# Minibinder mutations against a bacterial pyrophosphokinase

The target is bacterial 2-amino-4-hydroxy-6-hydroxymethyldihydropteridine pyrophosphokinase.

Target sequence: MKAYIGLGSNLGDRAGNLLLAVRGLMEAGLHVSRLSAIYETSPVGVSDQSPYLNMVAEIEISTITPSQILARMVRIEYLLGRRHKFLGTPRTADLDLLFYGDTKIDTEFLQVPHRNLHNRRFVLVPLCELSPHFIHPVEKKTVRDMLEQLDDNSMVERWDPNTNVDIDGTSDAPSPQSFSKSSNN

Starting binder sequence: MKIDKEFKEFLEEFAREFVPPMKEDGLTDEELEEVLREIFSDISSAFNDKDIDYVLKLLKELAEE

Predicted structure:
Amino acid sequence: MKAYIGLGSNLGDRAGNLLLAVRGLMEAGLHVSRLSAIYETSPVGVSDQSPYLNMVAEIEISTITPSQILARMVRIEYLLGRRHKFLGTPRTADLDLLFYGDTKIDTEFLQVPHRNLHNRRFVLVPLCELSPHFIHPVEKKTVRDMLEQLDDNSMVERWDPNTNVDIDGTSDAPSPQSFSKSSNN
Amino acid sequence: MKIDKEFKEFLEEFAREFVPPMKEDGLTDEELEEVLREIFSDISSAFNDKDIDYVLKLLKELAEE
């Protein structure tokens, strides 16, 4: 059975925070089977928030429950920098449970499928990359159908670290040709 | 927020999953209490101080097992 976790970061080293969150999922004993690409997404309108990087992780599950996944995700958020949240420190990464197979839970403290995922391009784009044919158990639509029918024009673009990352001067813009030439002789 | 059977079952399952690893990470009981107050305040705005006190009492009982 598959579960899907959304990951987001809009603070500091956003891509680094996402990679640390993925490592956290693995160290928490979750079987990460696939990862989407990272996408840059921006607030619409008058928001002054920094743009997010978003991605989706696919988890293979057998016996772990949605409540147990939530507990592990909250601990990962804490370890990544939330330990100082009661001191006013902002979050470094957000983790959201999107789907837990075809399970439906809608309470004040636990919602799966996530209540708003079907209305959010920043969720549906990376999710559609992984599982376009996955059926939302409430909407009775595939992920691809939900994305195609969505009336949301918010920016969601594949994030490329090499067009935006010359911060430490270590990247010659990586080129498949550079590495291929090396290995091809 | 009204504490019903479904919510108690969630709290018990959450606590059994969350508390032991956090103590292994080196949190004191006082630090753990502060983290849990923050988490449960974030989960629902309907939680009041009595709901949080119930959660902490339940988690203390589970930790003594």
């Amino acid at each position: 059975m598959k579960a899907y976790i959304g990951l987001g970061s809009n603070l500091g080293d956003r891509a680094g925070n996402l990679l640390l969150a993925v490592r956290g999922l693995m160290e928490a004993g979750l079987h990460v089977s696939r990862l989407s690409a990272i996408y840059e997404t921006s607030p619409v309108g008058v928001s002054d928030q920094s743009p997010y990087l978003n991605m989706v992780a696919e988890i293979e599950i057998s016996t772990i429950t949605p409540s147990q996944i939530l507990a592990r995700m909250v601990r990962i958020e804490y370890l990544l920098g939330r330990r100082h949240k009661f001191l006013g420190t902002p979050r470094t990464a957000d983790l959201d449970l999107l789907f837990y197979g075809d399970t439906k839970i809608d309470t004040e403290f636990l919602q799966v499928p996530h209540r708003n995922l079907h209305n959010r391009r920043f969720v549906l784009v990376p999710l559609c990359e992984l599982s376009p044919h996955f059926i939302h158990p409430v909407e009775k639509k595939t992920v691809r159908d939900m994305l195609e029918q969505l009336d949301d024009n918010s920016m969601v673009e594949r994030w490329d670290p090499n067009t935006n990352v010359d911060i430490d001067g270590t990247s010659d813009a990586p080129s498949p040709q550079s590495f291929s030439k090396s290995s091809n002789n | 927020m009204k504490i019903d059977k479904e919510f108690k079952e969630f709290l018990e399952e959450f606590a059994r999953e969350f508390v032991p690893p956090m103590k292994e990470d080196g949190l004191t009981d006082e630090e753990l209490e502060e983290v849990l107050r923050e988490i449960f305040s974030d989960i629902s705005s309907a939680f009041n101080d009595k709901d949080i006190d119930y959660v902490l009492k339940l988690l203390k009982e589970l930790a003594e097992e």

All structures and binding outcomes here are computed predictions, not measurements.

## Glu17Gln

Glu17, in the binder's first helix, hydrogen-bonds to target Gln68, lies against Ala71 and forms a salt bridge with Arg72. What happens when it loses its charge?

The mutation is predicted to impair binding. Gln17 rests against target Arg72 and makes a backbone hydrogen bond with Arg75. The binder shifts, and its Glu13 loses hydrogen bonds to target Thr65 and Ser67. The new contacts apparently fall short of the old ones here, and the starting sequence remains the working design.

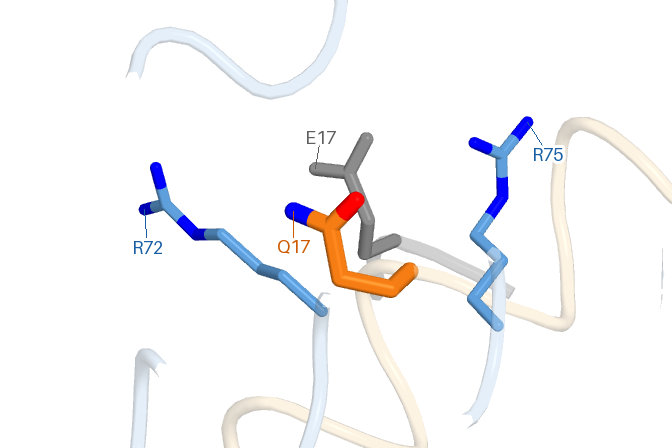
Glu17Gln by target Arg72 and Arg75, with the old binder overlaid on the new pose, the old side chain gray, the new one orange and target residues blue. In every panel, a dashed line is a polar contact in that particular model; the description keeps to bonds found in a majority of the models.

## Phe18Tyr + Leu27Thr

Binder Phe18 sits against target Ala71, Val74 and Arg75, while Leu27, in the following loop, touches target Tyr78. How do more polar replacements fare?

This candidate comes out behind in the prediction. The binder moves, Tyr18 keeps only Arg75, and Thr27 hardly reaches Tyr78. Weaker hydrophobic packing is a likely cause, though either mutation could be responsible.

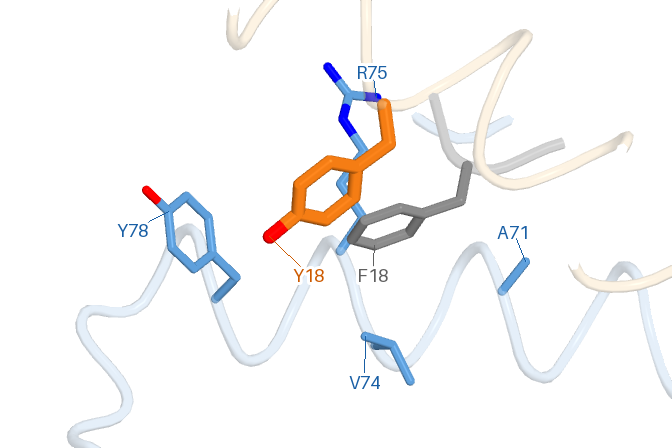
Phe18Tyr with target Ala71, Val74, Arg75 and Tyr78.

## Asp42Glu

Asp42, in the binder's second helix, forms a salt bridge with target Arg91. Does the length of the acid matter?

Predicted binding is unchanged. Glu42 makes the same bridge, probably because a flexible arginine can meet either acid. The working design keeps Asp42.

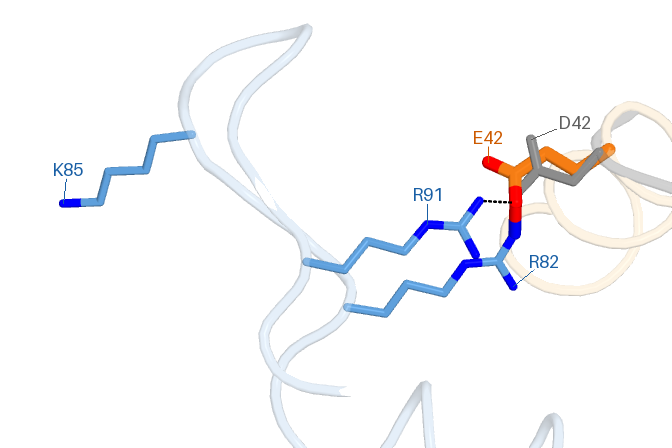
Asp42Glu with target Arg82, Lys85 and Arg91.

## Glu6Asn

Binder Glu6, early in the first helix, only grazes target Thr107 and Phe109. What does a shorter, neutral side chain do?

It is predicted to be harmless, but brings no gain and is not kept. Asn6 just brushes Phe109, suggesting there was little to lose.

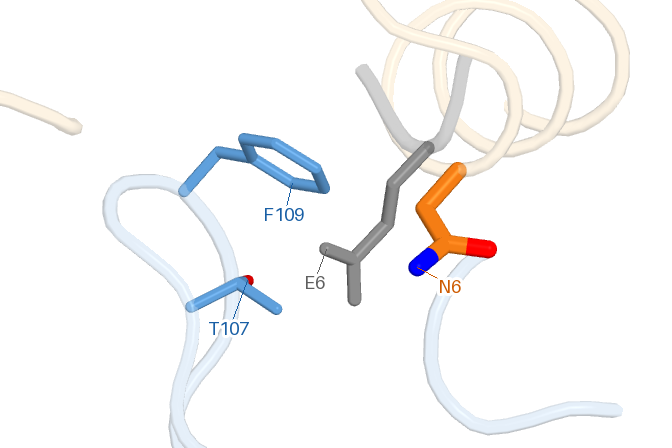
Glu6Asn near target Thr107 and Phe109.

## Glu13Leu + Leu27Ala

Binder Glu13 hydrogen-bonds to target Thr65 and Ser67 and touches Gln68, while binder Leu27 meets target Tyr78. What follows from making the first nonpolar and trimming the second?

Predicted binding is sharply reduced, and no reliable placement of the binder emerges. Leucine cannot make those side-chain hydrogen bonds and alanine has little reach, so both ends of the interface may be loosened. Their separate effects are unknown.

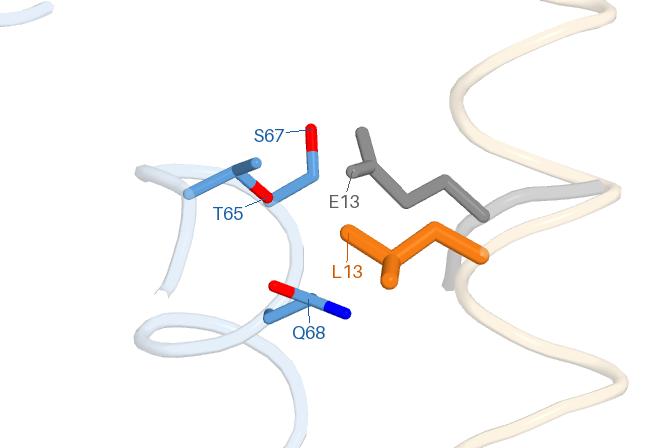
Glu13Leu overlaid on the earlier design's pose, with target Thr65, Ser67 and Gln68.

## Glu34Ala

Glu34, in the binder's second helix, has no consistent contact with the target. How does alanine compare?

The prediction shows essentially no difference. Ala34 also stays clear, and alanine generally suits a helix, so little is likely to be disturbed. The working design stays as it is.

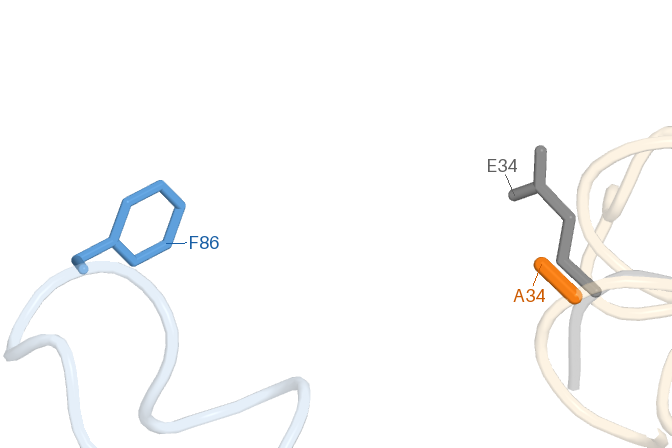
Glu34Ala with target Phe86.

## Asp25Gln

Asp25, at the end of the binder's first helix, pairs with the positive charge of target Arg75. What is the effect of a neutral amide?

The candidate comes out about level in the prediction and is set aside. The salt bridge goes, but Gln25 and binder Met22 both pick up contact with target Leu79, which may offset the loss.

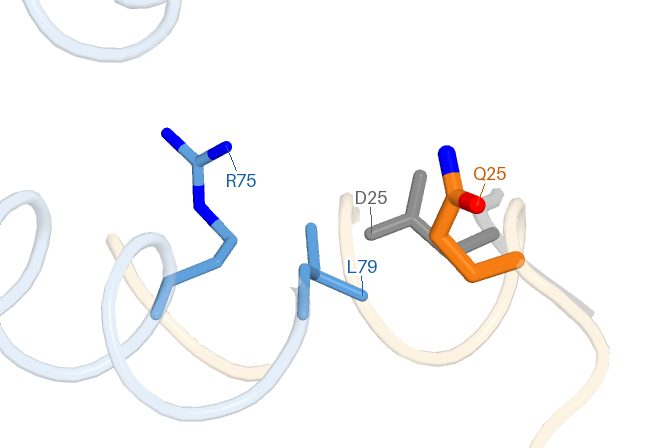
Asp25Gln with target Arg75 and Leu79.

## Ile3His

Ile3, at the start of the binder's first helix, makes no lasting contact with the target. Does a more polar side chain there make a difference?

The mutation is predicted to improve binding, and His3 enters the working design. It has no consistent target contact either, so the contacts do not explain the gain.

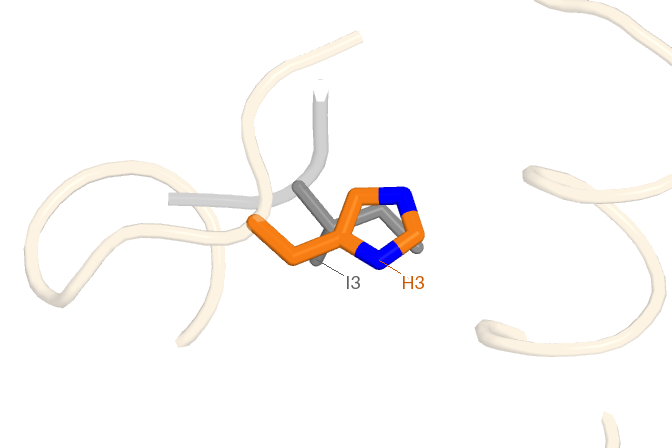
Ile3His, with no target residue close enough to be drawn.

## Pro21Glu

Pro21, within the binder's first helix, lies against target Arg75. What comes of placing an acid beside that arginine?

Predicted binding is reduced, so Pro21 stays. Glu21 touches Arg75 without forming a salt bridge, and binder Glu6 loses contact with target Phe109. Proline may shape the helix in a way that suits this surface.

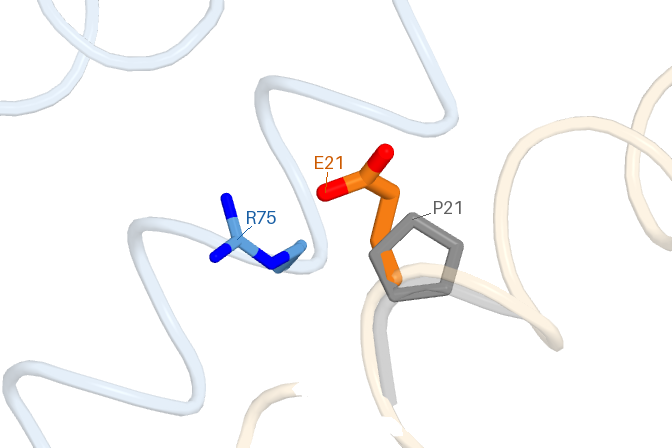
Pro21Glu beside target Arg75.

## Ile39Leu

Ile39, in the binder's second helix, rests on target Val74. How does its isomer perform?

The swap is predicted to be harmful. Leu39 still touches Val74, so the contacts offer no clear explanation. Isoleucine branches nearer the backbone and may simply fit better.

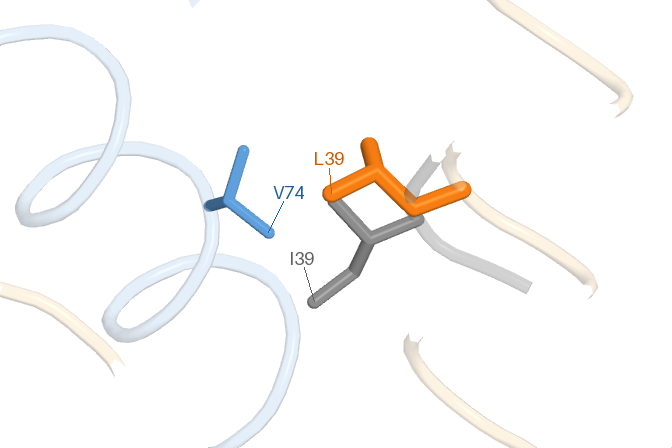
Ile39Leu against target Val74.

## Phe10Asp

Binder Phe10, in the first helix, covers target Ser67, Leu70 and Phe109. What happens when the ring becomes a small acid?

The candidate falls behind in the prediction. Asp10 retains only Phe109. Binder Leu11, Phe14 and Phe40 gain contact with that ring, but binder Ser44 loses its hydrogen bond to the backbone of target Glu108. A charge is probably a poor replacement for a ring on this largely hydrophobic patch.

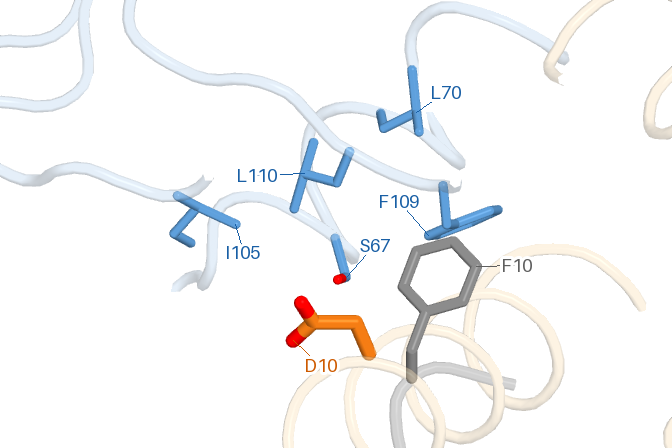
Phe10Asp with target Ser67, Leu70, Ile105, Phe109 and Leu110.

## Glu17Gln with His3 present

In the working design, binder Glu17 touches target Gln68 and Ala71 and forms a salt bridge with Arg72. How does glutamine fare in this background?

Here it is predicted to be helpful, and Gln17 is carried forward. It lies against target Arg72 and Arg75, with a backbone hydrogen bond to the latter. The binder shifts: its Glu9 takes over from Glu13 in hydrogen-bonding to target Thr65, its Glu6 makes a backbone hydrogen bond with target Ser67, and its Phe10 reaches target Ala71.

A similar shift accompanied the earlier predicted loss, so the contacts do not fully explain the reversal. The two glutamine candidates differ only at position 3, which shows how much a prediction can depend on background.

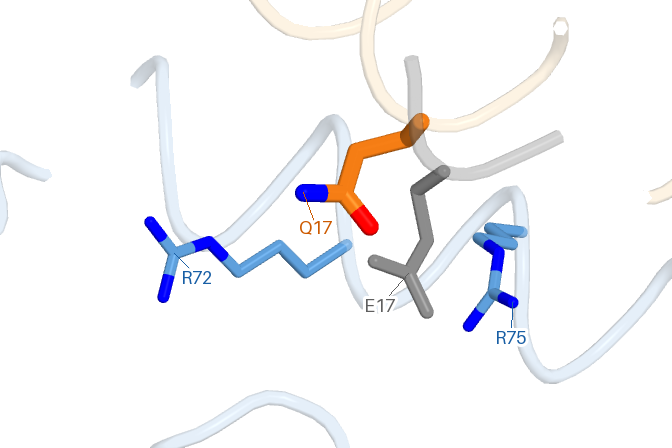
Glu17Gln with target Arg72 and Arg75, the old binder overlaid on the new pose.

## Asp25Glu

Binder Asp25 now hydrogen-bonds to target Tyr78 and forms a salt bridge with Arg82. What does a longer acid do here?

It is predicted to impair binding. Glu25 keeps the hydrogen bond but loses the bridge, and binder Pro21 comes away from Tyr78. The shorter acid seems better spaced for this pose. Glutamine was tolerated before the shift, when this position had a different partner.

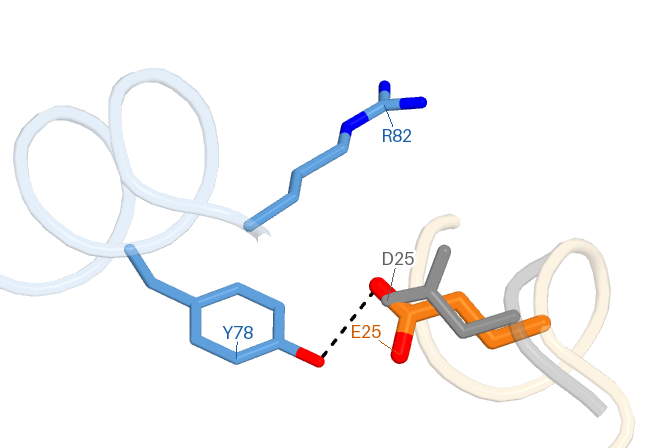
Asp25Glu with target Tyr78 and Arg82.

## Glu38Arg + Ile43Arg

In the binder's second helix, Glu38 touches target Leu87 and hydrogen-bonds to the backbone of Gly88, while Ile43 sits on target Val74 and Phe109. How are arginines received at both positions?

The pair comes out behind in the prediction. Arg38 has no consistent partner. Arg43 touches target Leu70 and Phe109 and forms a salt bridge with Glu77, while binder Glu6 and Phe47 leave Phe109. The new bridge may not repay placing a charge among hydrophobic residues, but neither mutation is tested alone.

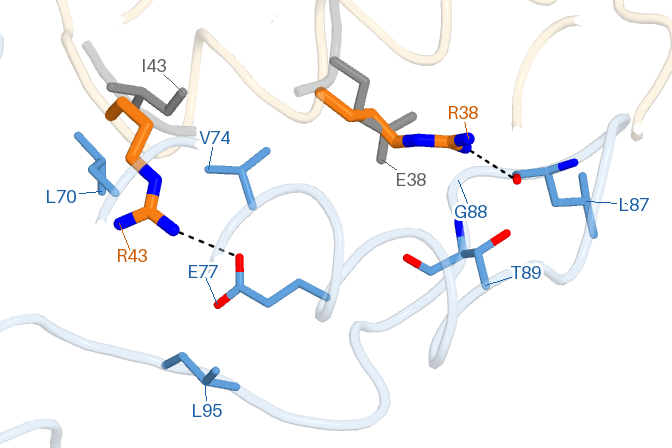
Glu38Arg + Ile43Arg with target residues including Leu70, Val74, Glu77, Leu87 and Gly88.

## Leu56Ala

Leu56, in the binder's third helix, has no regular contact with the target. What does shortening it change?

Predicted binding is about the same, and Leu56 is retained. Ala56 also lies off the interface, which probably explains the tolerance. Elsewhere, binder Glu6 gains target Ile105 and Thr107, while binder Glu38 loses target Leu87.

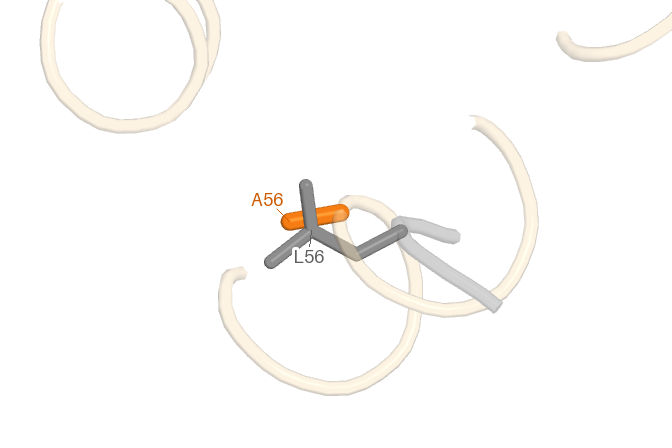
Leu56Ala, with no target residue near enough to be drawn.

## Gln17Asn + Glu38Gln

Binder Gln17 engages target Arg72 and Arg75, and binder Glu38 meets target Leu87 and Gly88. What results from shortening the first and neutralizing the second?

The candidate lands far behind in the prediction. Asn17 touches target Gln68 and hydrogen-bonds to Arg72 but loses Arg75, while Gln38 hardly meets Gly88. The binder slips toward its earlier placement, with its Glu13 back on target Thr65. Asparagine may be too short to support the shifted pose, although Gln38 could share the blame.

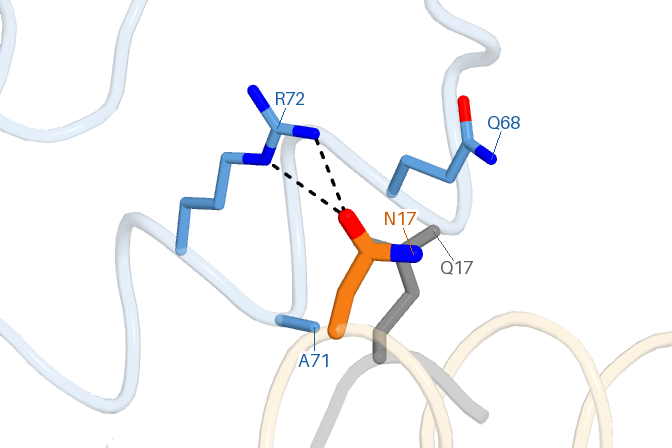
Gln17Asn with target Gln68, Ala71 and Arg72, the old binder overlaid on the new pose.

## Glu6Leu + Phe7Lys

Binder Glu6 and Phe7 both touch target Phe109, and Glu6 makes a backbone hydrogen bond with target Ser67. What happens when position 6 becomes hydrophobic and position 7 charged?

Predicted binding is improved, and both mutations join the working design. Leu6 and Lys7 preserve those contacts. Binder His3 gains target Thr107 and binder Pro21 gains target Arg75, while binder Glu38 leaves target Leu87. Leucine plausibly suits the aromatic ring better than an acid does, and lysine can lay its hydrocarbon stem alongside, but the gain cannot be assigned to either alone.

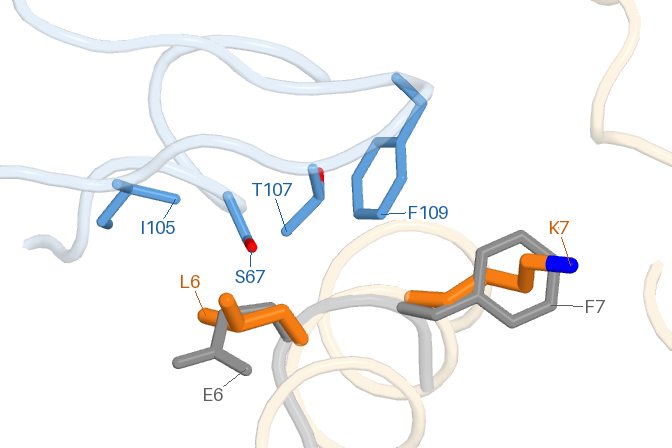
Glu6Leu + Phe7Lys with target Ser67, Ile105, Thr107 and Phe109.

## The final design

The best design overall carries Ile3His + Glu6Leu + Phe7Lys + Glu17Gln. Its predicted binding is greatly improved over the start, and its interface is modelled with confidence.

Final binder sequence: MKHDKLKKEFLEEFARQFVPPMKEDGLTDEELEEVLREIFSDISSAFNDKDIDYVLKLLKELAEE

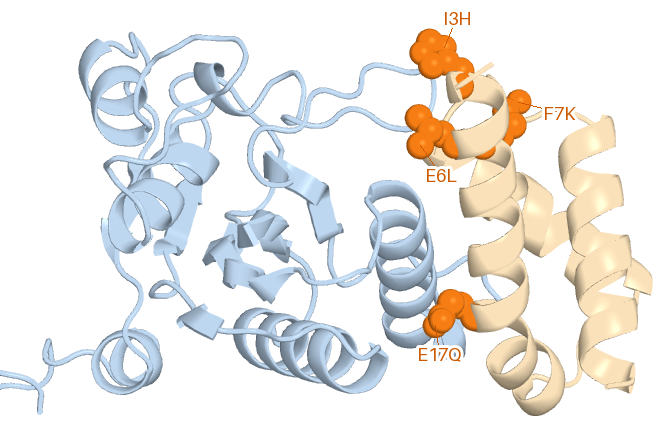
The whole final complex, with the target pale blue, the binder pale orange and side chains that differ from the start as orange spheres.

## What this target wants from a binder

The predictions favor hydrophobic cover along the target helix bearing Leu70, Ala71, Val74 and Tyr78, and around Phe109 in a loop. Binder Phe10, Phe14, Phe18, Pro21, Val35 and Ile43 cover the helix, while Phe10 and Ile43 also join Leu6, Lys7 and Phe47 around Phe109. Shape appears to count too, with isoleucine preferred to leucine at binder position 39.

Around this patch, the predictions favor well-spaced polar groups. Binder Glu9 hydrogen-bonds to target Thr65, binder Glu13 pairs with target Arg72, and binder Glu24 and Asp25 pair with target Arg82. Binder Asp42 meets target Arg91, where glutamate served equally well in the starting design. Glutamine at binder position 17 is favored with His3 present, but not with Ile3.

The predictions argue against an acid in place of binder Phe10 or Pro21, and against lengthening Asp25 in the final pose. Less certainly, because the mutations came in pairs, they discourage a nonpolar residue at binder position 13, asparagine at 17, tyrosine at 18, smaller side chains at 27, and arginine at 38 or 43.